# Meeting a Basic, Greasy Surface: A Minibinder on a PBP-Family Protein

The target is a phospholipid-binding protein of the PBP family from the Terrabacteria group; the sequence used may be a single domain of it.

Target sequence: MNSPQAAQFTLSSDCIDDDGRFRTRYTGRGEDVSPELRLHGLDARAKTLAVALEDLTHPLFGTMAHWVAWNIPAGELIPEAIRPGRISPGTGIVQGTAYGLHRYRGPKPPRGTTHTYRFTVYALDTVLRLSDRSRLPGLKRAIAGHVLQQAELFGTYESCLRPRRPGA

The site poses two chemical problems at once. Its middle is greasy and aromatic, with Leu60, Phe61, Met64, Tyr99 and Leu101. Around that middle stands a ring of positive charge: Arg86, Arg103, Arg105, Lys108, Arg133 and Arg135. A binder has to bury nonpolar surface in the centre while answering the charge at the edges.

The starting binder is a helical minibinder of 76 residues.

Starting binder sequence: GLTIKELFDLAEKFILDGFPIVKNNPENRAFVKEDFSEFREEVKKVEDREEQKQLLMDLYAERVDKLEALEKKANQ

Predicted complex (target, then binder):
């Protein structure tokens, strides 16, 4: 049995390798699909999850949202490859506006540069009634007072000056 | 009506020319141009013209909000 520490809510994913780098599948240099995200120590009161991906090193904007989603059914797993679109049929997952899109847009820094990205997952005690056009600041306002837990996962991605050879 | 391409060109031009932090900085102009170039490719995947316009409006509003905040901070 794990420690009862409140800080035990954590986030992990195979999209980040042992060196802390995004695997290319989950980036704009590959298939650009949303990764599976695994939650550890989720509060039993959680009803929904919200997630954001942010580029922390955007050269002009500083921090730029790449993905924002909410009303994900509470559970230990956020599934891989959430389909593009505002509202997922069947599940009710909402993907708001990030990077001008309603889908995961993974890392794609300029060639020859490395950027740092952060996933944040919020465990919420409610289902949100938030417009599917909302951006990350709107999500943060809507979840105020409803966040049971929050966890972060950091990763980097380097866009090589030349495309990597297949299979390498 | 303007075409989707013309709307993108107009929105990009307003950002490139309407914010000193972008207009007067070649590196920042390049970042904006790259940003719009990628989004143009993304919007081609959407069939519905009204949805294409809404995606452009969302992109534009997000960039403008960020740029206004950056310029406000720079003027303090």
């Amino acid at each position: 049995m794990n420690s009862p520490q409140a800080a035990q809510f954590t986030l992990s994913s195979d999209c980040i390798d042992d060196d802390g780098r995004f695997r290319t599948r989950y980036t704009g240099r590959g298939e650009d699909v949303s990764p599976e995200l695994r939650l550890h120590g989720l509060d039993a009161r959680a009803k929904t999850l919200a997630v954001a991906l942010e580029d922390l090193t955007h050269p002009l904007f500083g921090t730029m949202a790449h993905w924002v989603a909410w009303n994900i059914p509470a559970g230990e797993l956020i599934p891989e490859a959430i389909r593009p679109g505002r509202i997922s049929p069947g599940t009710g997952i909402v993907q708001g506006t990030a990077y001008g899109l309603h889908r995961y847009r993974g890392p794609k820094p300029p060639r020859g540069t490395t950027h740092t990205y952060r996933f944040t997952v919020y465990a919420l005690d409610t289902v949100l009634r938030l417009s599917d056009r909302s951006r990350l600041p709107g999500l943060k306002r809507a979840i105020a007072g409803h966040v049971l837990q929050q966890a972060e996962l950091f990763g980097t991605y380097e866009s090589c000056l030349r495309p990597r050879r297949p299979g390498a | 009506g303007l075409t989707i391409k013309e709307l993108f060109d107009l929105a990009e031009k307003f950002i490139l020319d309407g914010f000193p932090i972008v207009k007067n900085n070649p590196e920042n102009r390049a970042f904006v141009k790259e940003d719009f170039s990628e989004f143009r490719e993304e919007v081609k995947k959407v069939e519905d013209r009204e949805e294409q316009k809404q995606l452009l409006m969302d992109l534009y509003a997000e960039r403008v909000d960020k740029l206004e905040a950056l310029e406000k901070k720079a003027n303090q």

Helices 3 and 4 do most of the work. On helix 3, Phe31 packs against the target's Pro59, Asp35 hydrogen-bonds to Tyr99, Glu38 forms salt bridges with Arg105 and Lys108, and Phe39 covers Gly100 and Leu101. On helix 4, Glu51 pairs with Arg86, Asp65 pairs with Arg135, and Arg63, Lys66 and Leu67 gather around Phe61.

Every structure and every binding outcome below comes from computation; nothing has been measured. Each variant is compared with the parent, the best design so far.

## I21Y and E34T

Logged: I21Y on helix 2 and E34T on helix 3. Predicted affinity for the target: worsened. The starting design remains the parent. There, Ile21 only grazes the target's Leu60, and Glu34 only grazes Pro110. The variant has no reliably modelled placement, so its new contacts cannot be read. Since both old contacts are slight, they do not explain the loss, and the two substitutions cannot be separated.

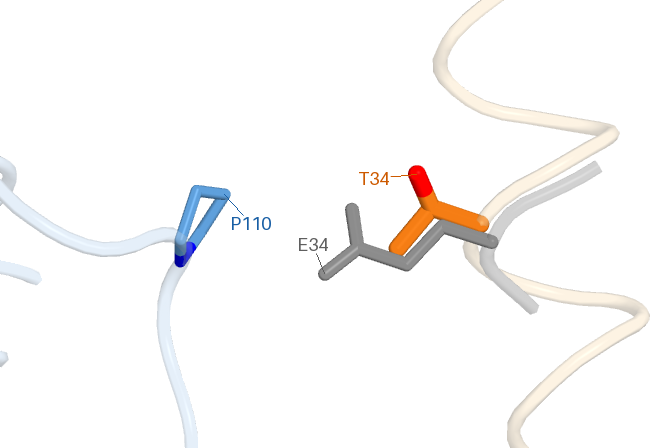
E34T near the target's Pro110, with the variant laid onto the earlier pose; the old side chain is gray, the new one orange and the target blue. Here and below, any dashes link polar atoms that lie close in one sampled model; a bond that most other predictions lack is treated as absent in the text.

## E38D

What E38D does, basically, is boost predicted binding, and the variant becomes the new parent. Position 38 is on helix 3, facing the target's Arg105 and Lys108. Glu38 forms salt bridges with both and also packs along Lys108. Asp38, one carbon shorter, keeps both salt bridges but loses the packing. The negative charge clearly suits this basic corner, yet both residues supply it, so the contacts do not show where the gain comes from.

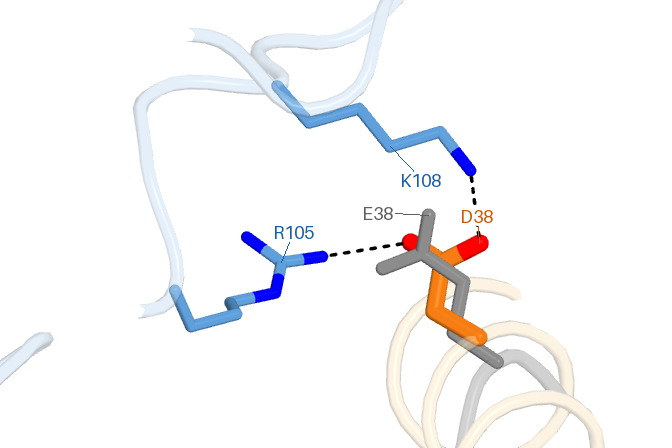
E38D beside the target's Arg105 and Lys108.

## Q54M, E62I and R63K

In terms of predicted binding, Q54M, E62I and R63K together are a large step backward from the parent, which is retained. All three sit on helix 4. In the parent, Gln54 lightly touches Arg86 and Arg133, Glu62 packs against Arg135, and Arg63 lies on Phe61. The model offers no trustworthy placement for the variant. One plausible contributor is E62I, which removes a negative charge beside Arg135, but the trio does not isolate it.

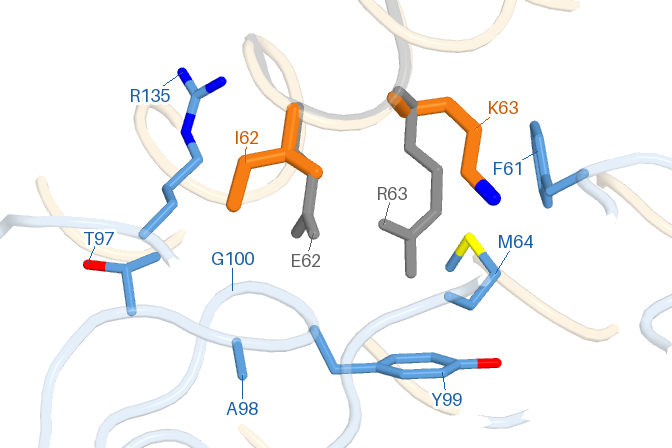
E62I and R63K, laid onto the earlier pose, near the target's Phe61, Met64, Tyr99 and Arg135.

## D35G, L55I and E62I

Predicted binding after D35G, L55I and E62I is much weaker, so the parent stands. Asp35, on helix 3, hydrogen-bonds to the target's Tyr99 and packs against it. On helix 4, Leu55 brushes Arg86, Gly100 and His102, while Glu62 again packs against Arg135. No dependable pose emerges for the variant. Glycine has no side chain with which to replace Asp35's contacts, which may contribute, though the loss belongs to the whole set.

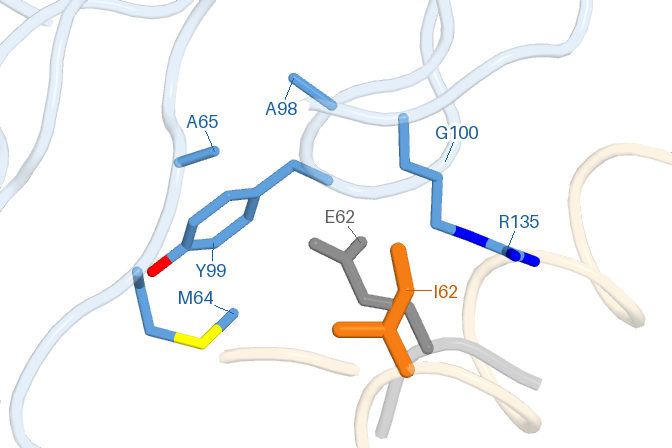
E62I near the target's Met64, Tyr99, Gly100 and Arg135.

## E34M, L55Y and R63F

Here is the binder carrying E34M, L55Y and R63F, which is predicted to match the parent, more or less. The parent is kept. Met34, on helix 3, has no lasting contact with the target, where Glu34 had only a faint one with Pro110. On helix 4, Tyr55 still grazes Gly100, and Phe63 packs on Phe61 just as Arg63 did. Elsewhere, Phe39 gains packing on Tyr99 while Asp35 loses its hydrogen bond to that residue. The near-tie may reflect gains and losses that roughly cancel.

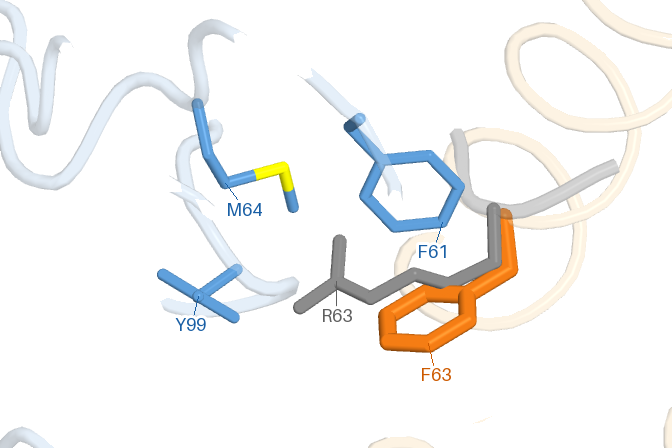
R63F near the target's Phe61, Met64 and Tyr99.

## D58Q, E62R and K66R

Logged: D58Q, E62R and K66R, all on helix 4. Predicted affinity for the target: much worsened. The parent does not change. In it, Asp58 packs on Thr97 and forms a salt bridge with Arg133, Glu62 packs on Arg135, and Lys66 packs on Phe61 while its side chain hydrogen-bonds to the backbone of Thr63. The variant's own contacts cannot be read with any confidence. A likely factor is charge: D58Q neutralises an acid near Arg133, and E62R sets a positive charge beside Arg135. Their separate shares are unknown.

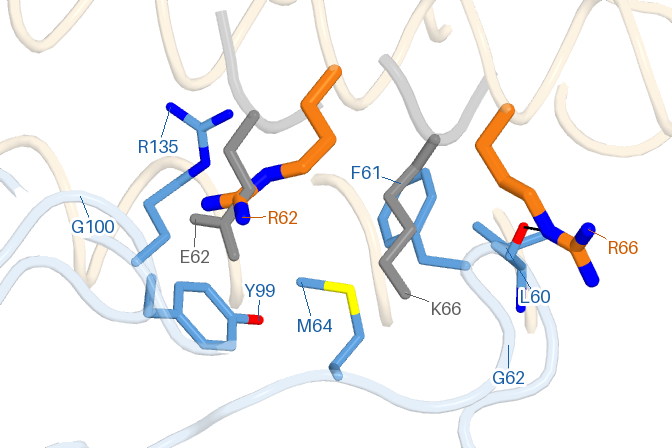
K66R and E62R near the target's Phe61, Met64, Tyr99 and Arg135.

## Q54E and L67F

What Q54E and L67F do together, basically, is reduce predicted binding, so the parent holds its place. Both are on helix 4. Glu54 gains a salt bridge with the target's Arg86, but Glu51 loses its own to the same residue. Phe67 packs on Leu60 and Phe61, as Leu67 did. On helix 3, Phe31 shifts its packing from Pro59 to Phe61, and Asp35 loses its hydrogen bond to Tyr99. Glu62's side chain does gain a hydrogen bond to the backbone of Gly100. The loss may arise because the new salt bridge replaces one instead of adding one.

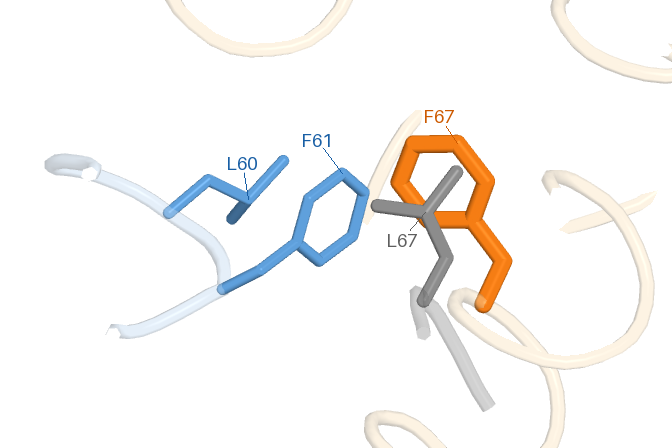
L67F against the target's Leu60 and Phe61.

## N28M, K45R and R63E

In terms of predicted binding, N28M, K45R and R63E are a large step backward from the parent, which carries on. On helix 3, Asn28 packs on the target's Leu60, and Lys45 sits uncomfortably close to the like-charged Arg103. Arginine at 45 would keep that positive charge. On helix 4, Arg63 lies along Phe61. The variant is not placed convincingly. Glutamate offers Phe61 less nonpolar surface than arginine does, a possible part of the cause, but the three effects remain tangled.

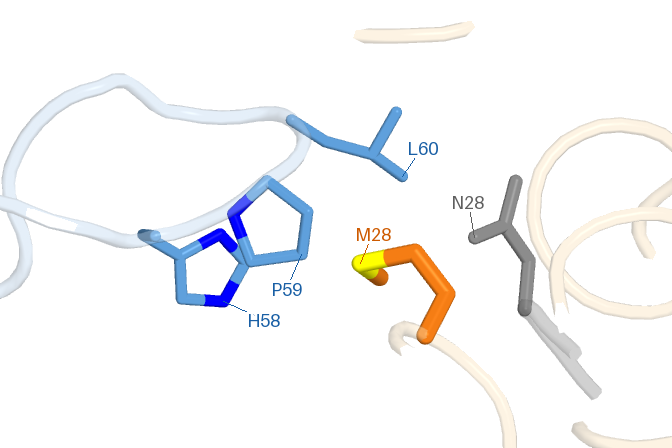
N28M near the target's His58, Pro59 and Leu60.

## D35V

Predicted binding after D35V is far weaker, and the parent is unchanged. This substitution stands alone, so the effect belongs to it, at least in this parent. Asp35, in helix 3, both packs on the target's Tyr99 and hydrogen-bonds to it. Valine could still offer nonpolar packing, but its side chain cannot hydrogen-bond. That lost polar partner is the simplest inference, although no well-supported pose exists to confirm it.

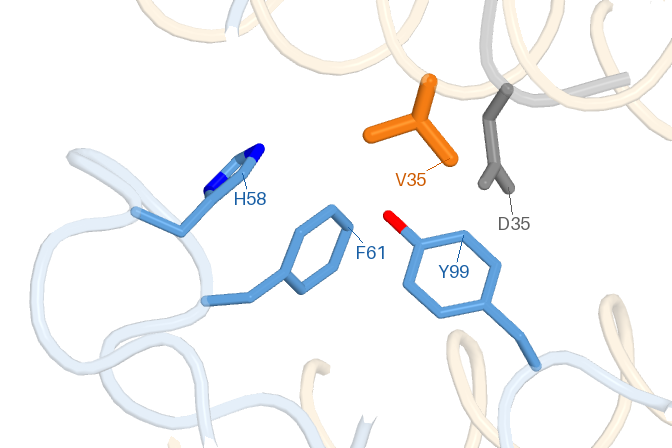
D35V near the target's His58, Phe61 and Tyr99.

## N28Y and F31Y

Here is the binder carrying N28Y and F31Y, which is predicted to underperform the parent. The parent goes forward again. Both positions are on helix 3. Tyr28 packs on the target's Leu60, as Asn28 did. Tyr31 keeps Phe31's packing on Pro59 but loses its contact with Pro110. That lost nonpolar contact may account for part of the drop, but the pair does not reveal which substitution matters more.

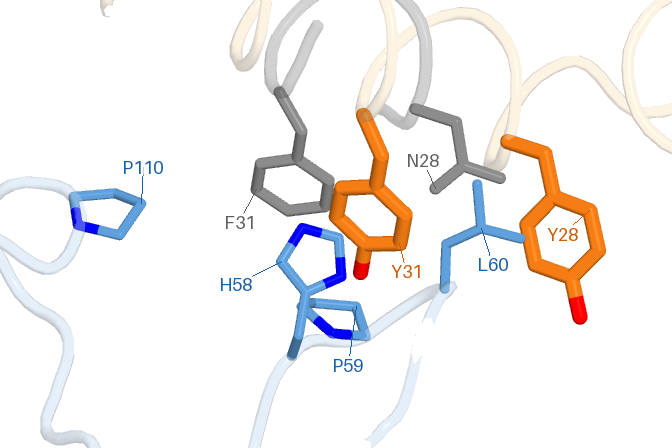
F31Y and N28Y near the target's His58, Pro59, Leu60 and Pro110.

## F31L, E34Y and R63E

Logged: F31L and E34Y on helix 3, R63E on helix 4. Predicted affinity for the target: worsened. The parent survives. It has Phe31 packed against Pro59 and Pro110, Glu34 just reaching Pro110, and Arg63 resting on Phe61. The variant's position on the target is too uncertain to interpret. Leucine is smaller than phenylalanine and lacks its aromatic ring, so it may cover the two prolines less well. Still, no single substitution can be blamed.

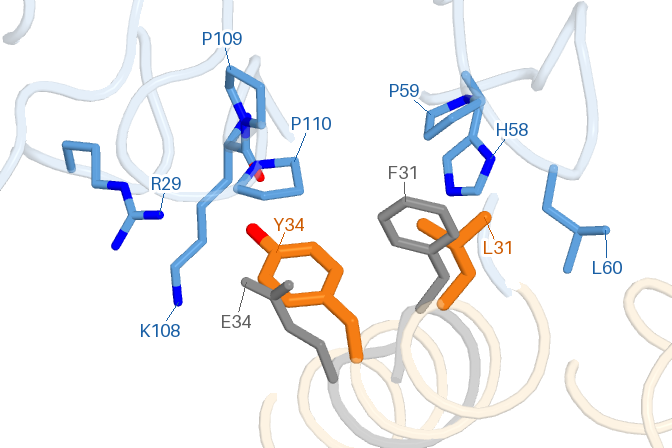
F31L and E34Y, laid onto the earlier pose, near the target's Pro59, Leu60, Lys108 and Pro110.

## D38E and Q54D

What D38E and Q54D do together, basically, is leave predicted binding about as it was, so the parent is not replaced. On helix 3, Glu38 keeps the salt bridges to the target's Arg105 and Lys108 and recovers packing on Lys108. On helix 4, Asp54 turns a light touch on Arg133 into packing and a salt bridge. Glu41 also gains a salt bridge with Lys108. These additions look favorable, yet the prediction barely moves, and the contacts do not say why.

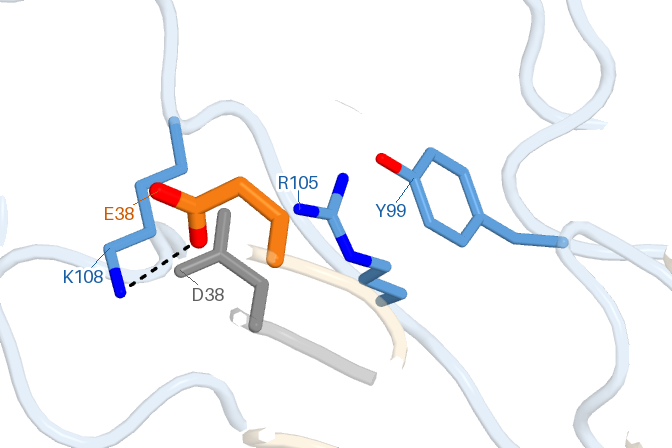
D38E near the target's Tyr99, Arg105 and Lys108.

## L55M and R63M

In terms of predicted binding, L55M and R63M together are an improvement over the parent, and the variant takes its place. Both are on helix 4. Met55 lightly touches the target's Gly100 and Leu101, where Leu55 grazed Arg86, Gly100 and His102. Met63 touches Phe61 more lightly than Arg63 did. On helix 3, Phe39 gains packing on Tyr99. Asp35's side chain now hydrogen-bonds to His58 instead of Tyr99, while its backbone takes up a hydrogen bond to Tyr99. An uncharged, nonpolar residue at 63 may suit this aromatic patch better, but the pair shares the credit.

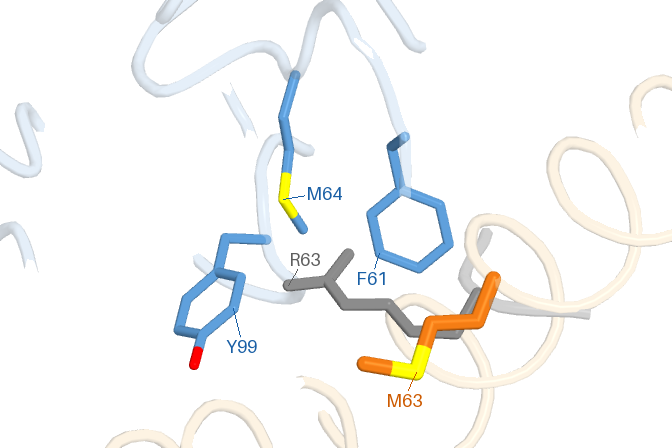
R63M near the target's Phe61, Met64 and Tyr99.

## F31Y and L70A

Predicted binding after F31Y and L70A is stronger, making this variant the new parent. On helix 3, Phe31 packs on the target's Pro59 and Leu60; Tyr31 packs on Pro59 and Pro110. Near the end of helix 4, Leu70 skims Leu60 and Phe61, and Ala70 skims only Leu60. On helix 2, Ile21 and Val22 now pack on Leu60, and Glu62 packs on Met64. In exchange, Asp35's backbone hydrogen bond to Tyr99, Phe39's packing on Tyr99 and Glu41's salt bridge with Lys108 all disappear. The smaller alanine may leave room for helix 2 at Leu60. F31Y also appeared beside N28Y in a weaker variant, so its own effect is unsettled.

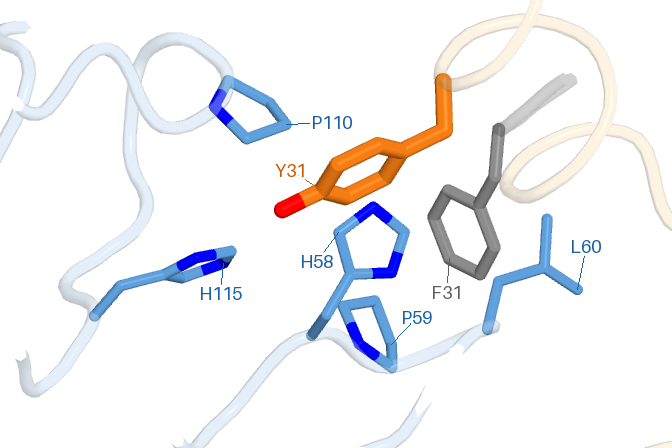
F31Y near the target's His58, Pro59, Leu60 and Pro110.

## D35E, E42K and L67F

Here is the binder carrying D35E, E42K and L67F, which is predicted to fall far short of the parent. The parent remains in use. On helix 3, its Asp35 packs on the target's Tyr99, and its Glu42 packs on Leu101 and forms a salt bridge with Arg103. On helix 4, Leu67 packs on Leu60 and Phe61. The variant yields no pose worth reading in detail. E42K would swap attraction to Arg103 for repulsion, a reasonable suspect that this set cannot isolate.

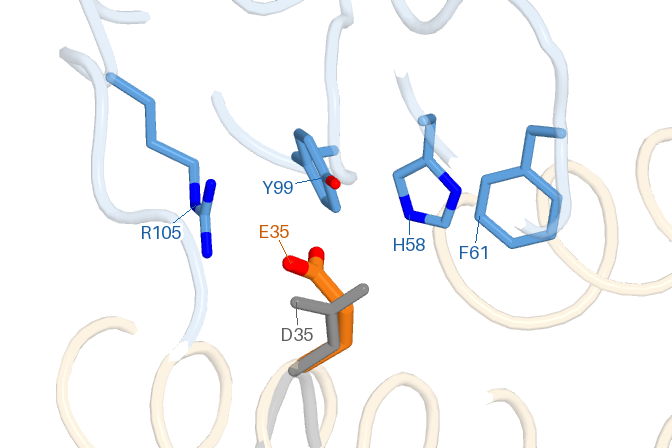
D35E, laid onto the earlier pose, near the target's His58, Phe61, Tyr99 and Arg105.

## Y31N, E34R and E42R

Logged: Y31N, E34R and E42R, all on helix 3. Predicted affinity for the target: much worsened. The parent is retained. Its Tyr31 packs on Pro59 and Pro110, its Glu34 lightly meets Arg29 and Pro110, and its Glu42 packs on Leu101 and pairs with Arg103. In the variant, the binder is modelled in a different pose, and none of the three new residues holds a lasting contact with the target. Two acids become arginines facing an already basic surface, so charge repulsion may contribute; the share due to Y31N is unknown.

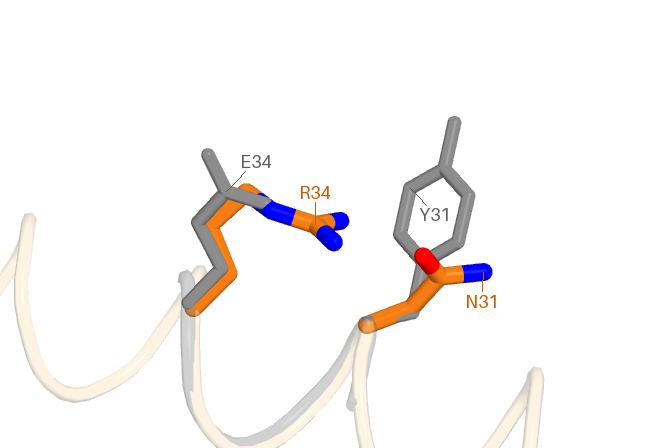
Y31N and E34R, with the old binder laid onto the new pose; no target residue lies close enough to be drawn.

## E62K

What E62K does, basically, is reduce predicted binding sharply, leaving the parent in place. As the only substitution, it carries the whole effect. Glu62, on helix 4, packs on the target's Met64 and Arg135, and its side chain hydrogen-bonds to the backbone of Tyr99. Lysine reverses the charge next to Arg135, so attraction probably gives way to repulsion. The variant's pose is too doubtful to show what Lys62 actually touches.

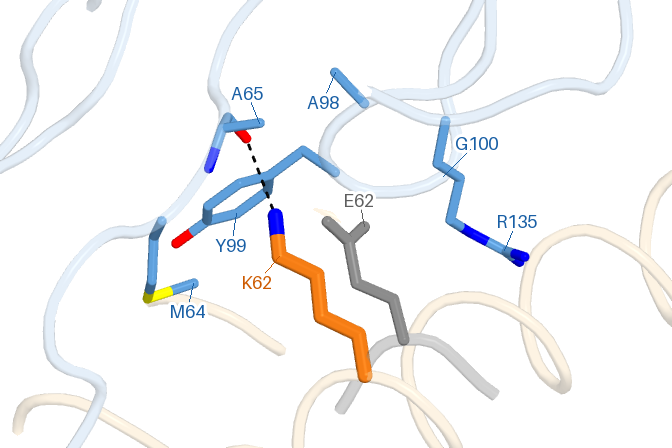
E62K near the target's Met64, Tyr99, Gly100 and Arg135.

## D35V, Q54E and L67F

In terms of predicted binding, D35V, Q54E and L67F together are a large improvement over the parent, and this variant replaces it. On helix 3, Val35 packs on the target's Tyr99 as Asp35 did. On helix 4, Glu54 keeps Gln54's packing on Arg133 and adds salt bridges with Arg86 and Arg133, while Phe67 still packs on Leu60 and Phe61. Tyr31 gains hydrogen bonds to His58 and Tyr99 and packs on Phe61, giving up Pro59 and Pro110. Val22 leaves Leu60. Glu54's charge matches its basic neighbors, a likely contributor. D35V alone fared far worse in an earlier parent, where Asp35 hydrogen-bonded to Tyr99; this parent lacks that bond, so valine may have less to lose.

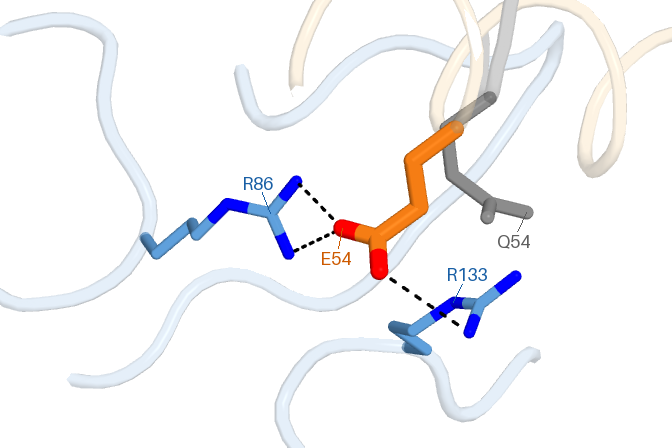
Q54E beside the target's Arg86 and Arg133.

## The overall best design

The last variant, with D35V, Q54E and L67F, is the overall best, and its binding is predicted to be far stronger than the starting design's. It also carries F31Y, E38D, L55M, R63M and L70A.

Final binder sequence: GLTIKELFDLAEKFILDGFPIVKNNPENRAYVKEVFSDFREEVKKVEDREEQKEMLMDLYAEMVDKFEAAEKKANQ

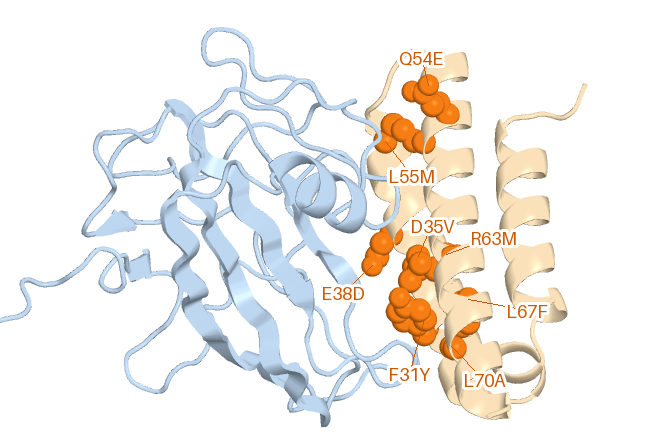
The whole final complex, with the target in pale blue, the binder in pale orange and the side chains that differ from the start as orange spheres.

## What this target wants from a binder

The predictions favor acids around the rim. Position 62 gives the clearest evidence: E62K alone is sharply unfavorable, and isoleucine or arginine there appears only in groups that fare badly. At 38, both aspartate and glutamate maintain the salt bridges to Arg105 and Lys108. Glutamate at 42 answers Arg103, and its replacements by lysine or arginine occur only in poor combinations. Glu51, Glu54, Asp58 and Asp65 complete the acidic set in the final model. Glu54 is less certain, since it appears in one losing pair as well as the winning trio.

The center calls for nonpolar and aromatic side chains. Phe39 covers Gly100 and Leu101, and position 67 accepts leucine or phenylalanine against Leu60 and Phe61. Position 63 appears to prefer methionine, tolerates phenylalanine, and does poorly in groups carrying lysine or glutamate. Position 31 favors an aromatic residue, and tyrosine can also hydrogen-bond to His58 and Tyr99. Lys66 is worth keeping, as it combines packing on Phe61 with a hydrogen bond to the backbone of Thr63.

Position 35 teaches caution. Valine is unfavorable in one parent and part of the best combination in another, so its value depends on its neighbors, especially those around Tyr99.

Above all, the predictions advise against placing new positive charge opposite the target's arginines. They also advise against judging a substitution by its contact alone: several variants keep or gain good-looking contacts without any predicted gain in binding.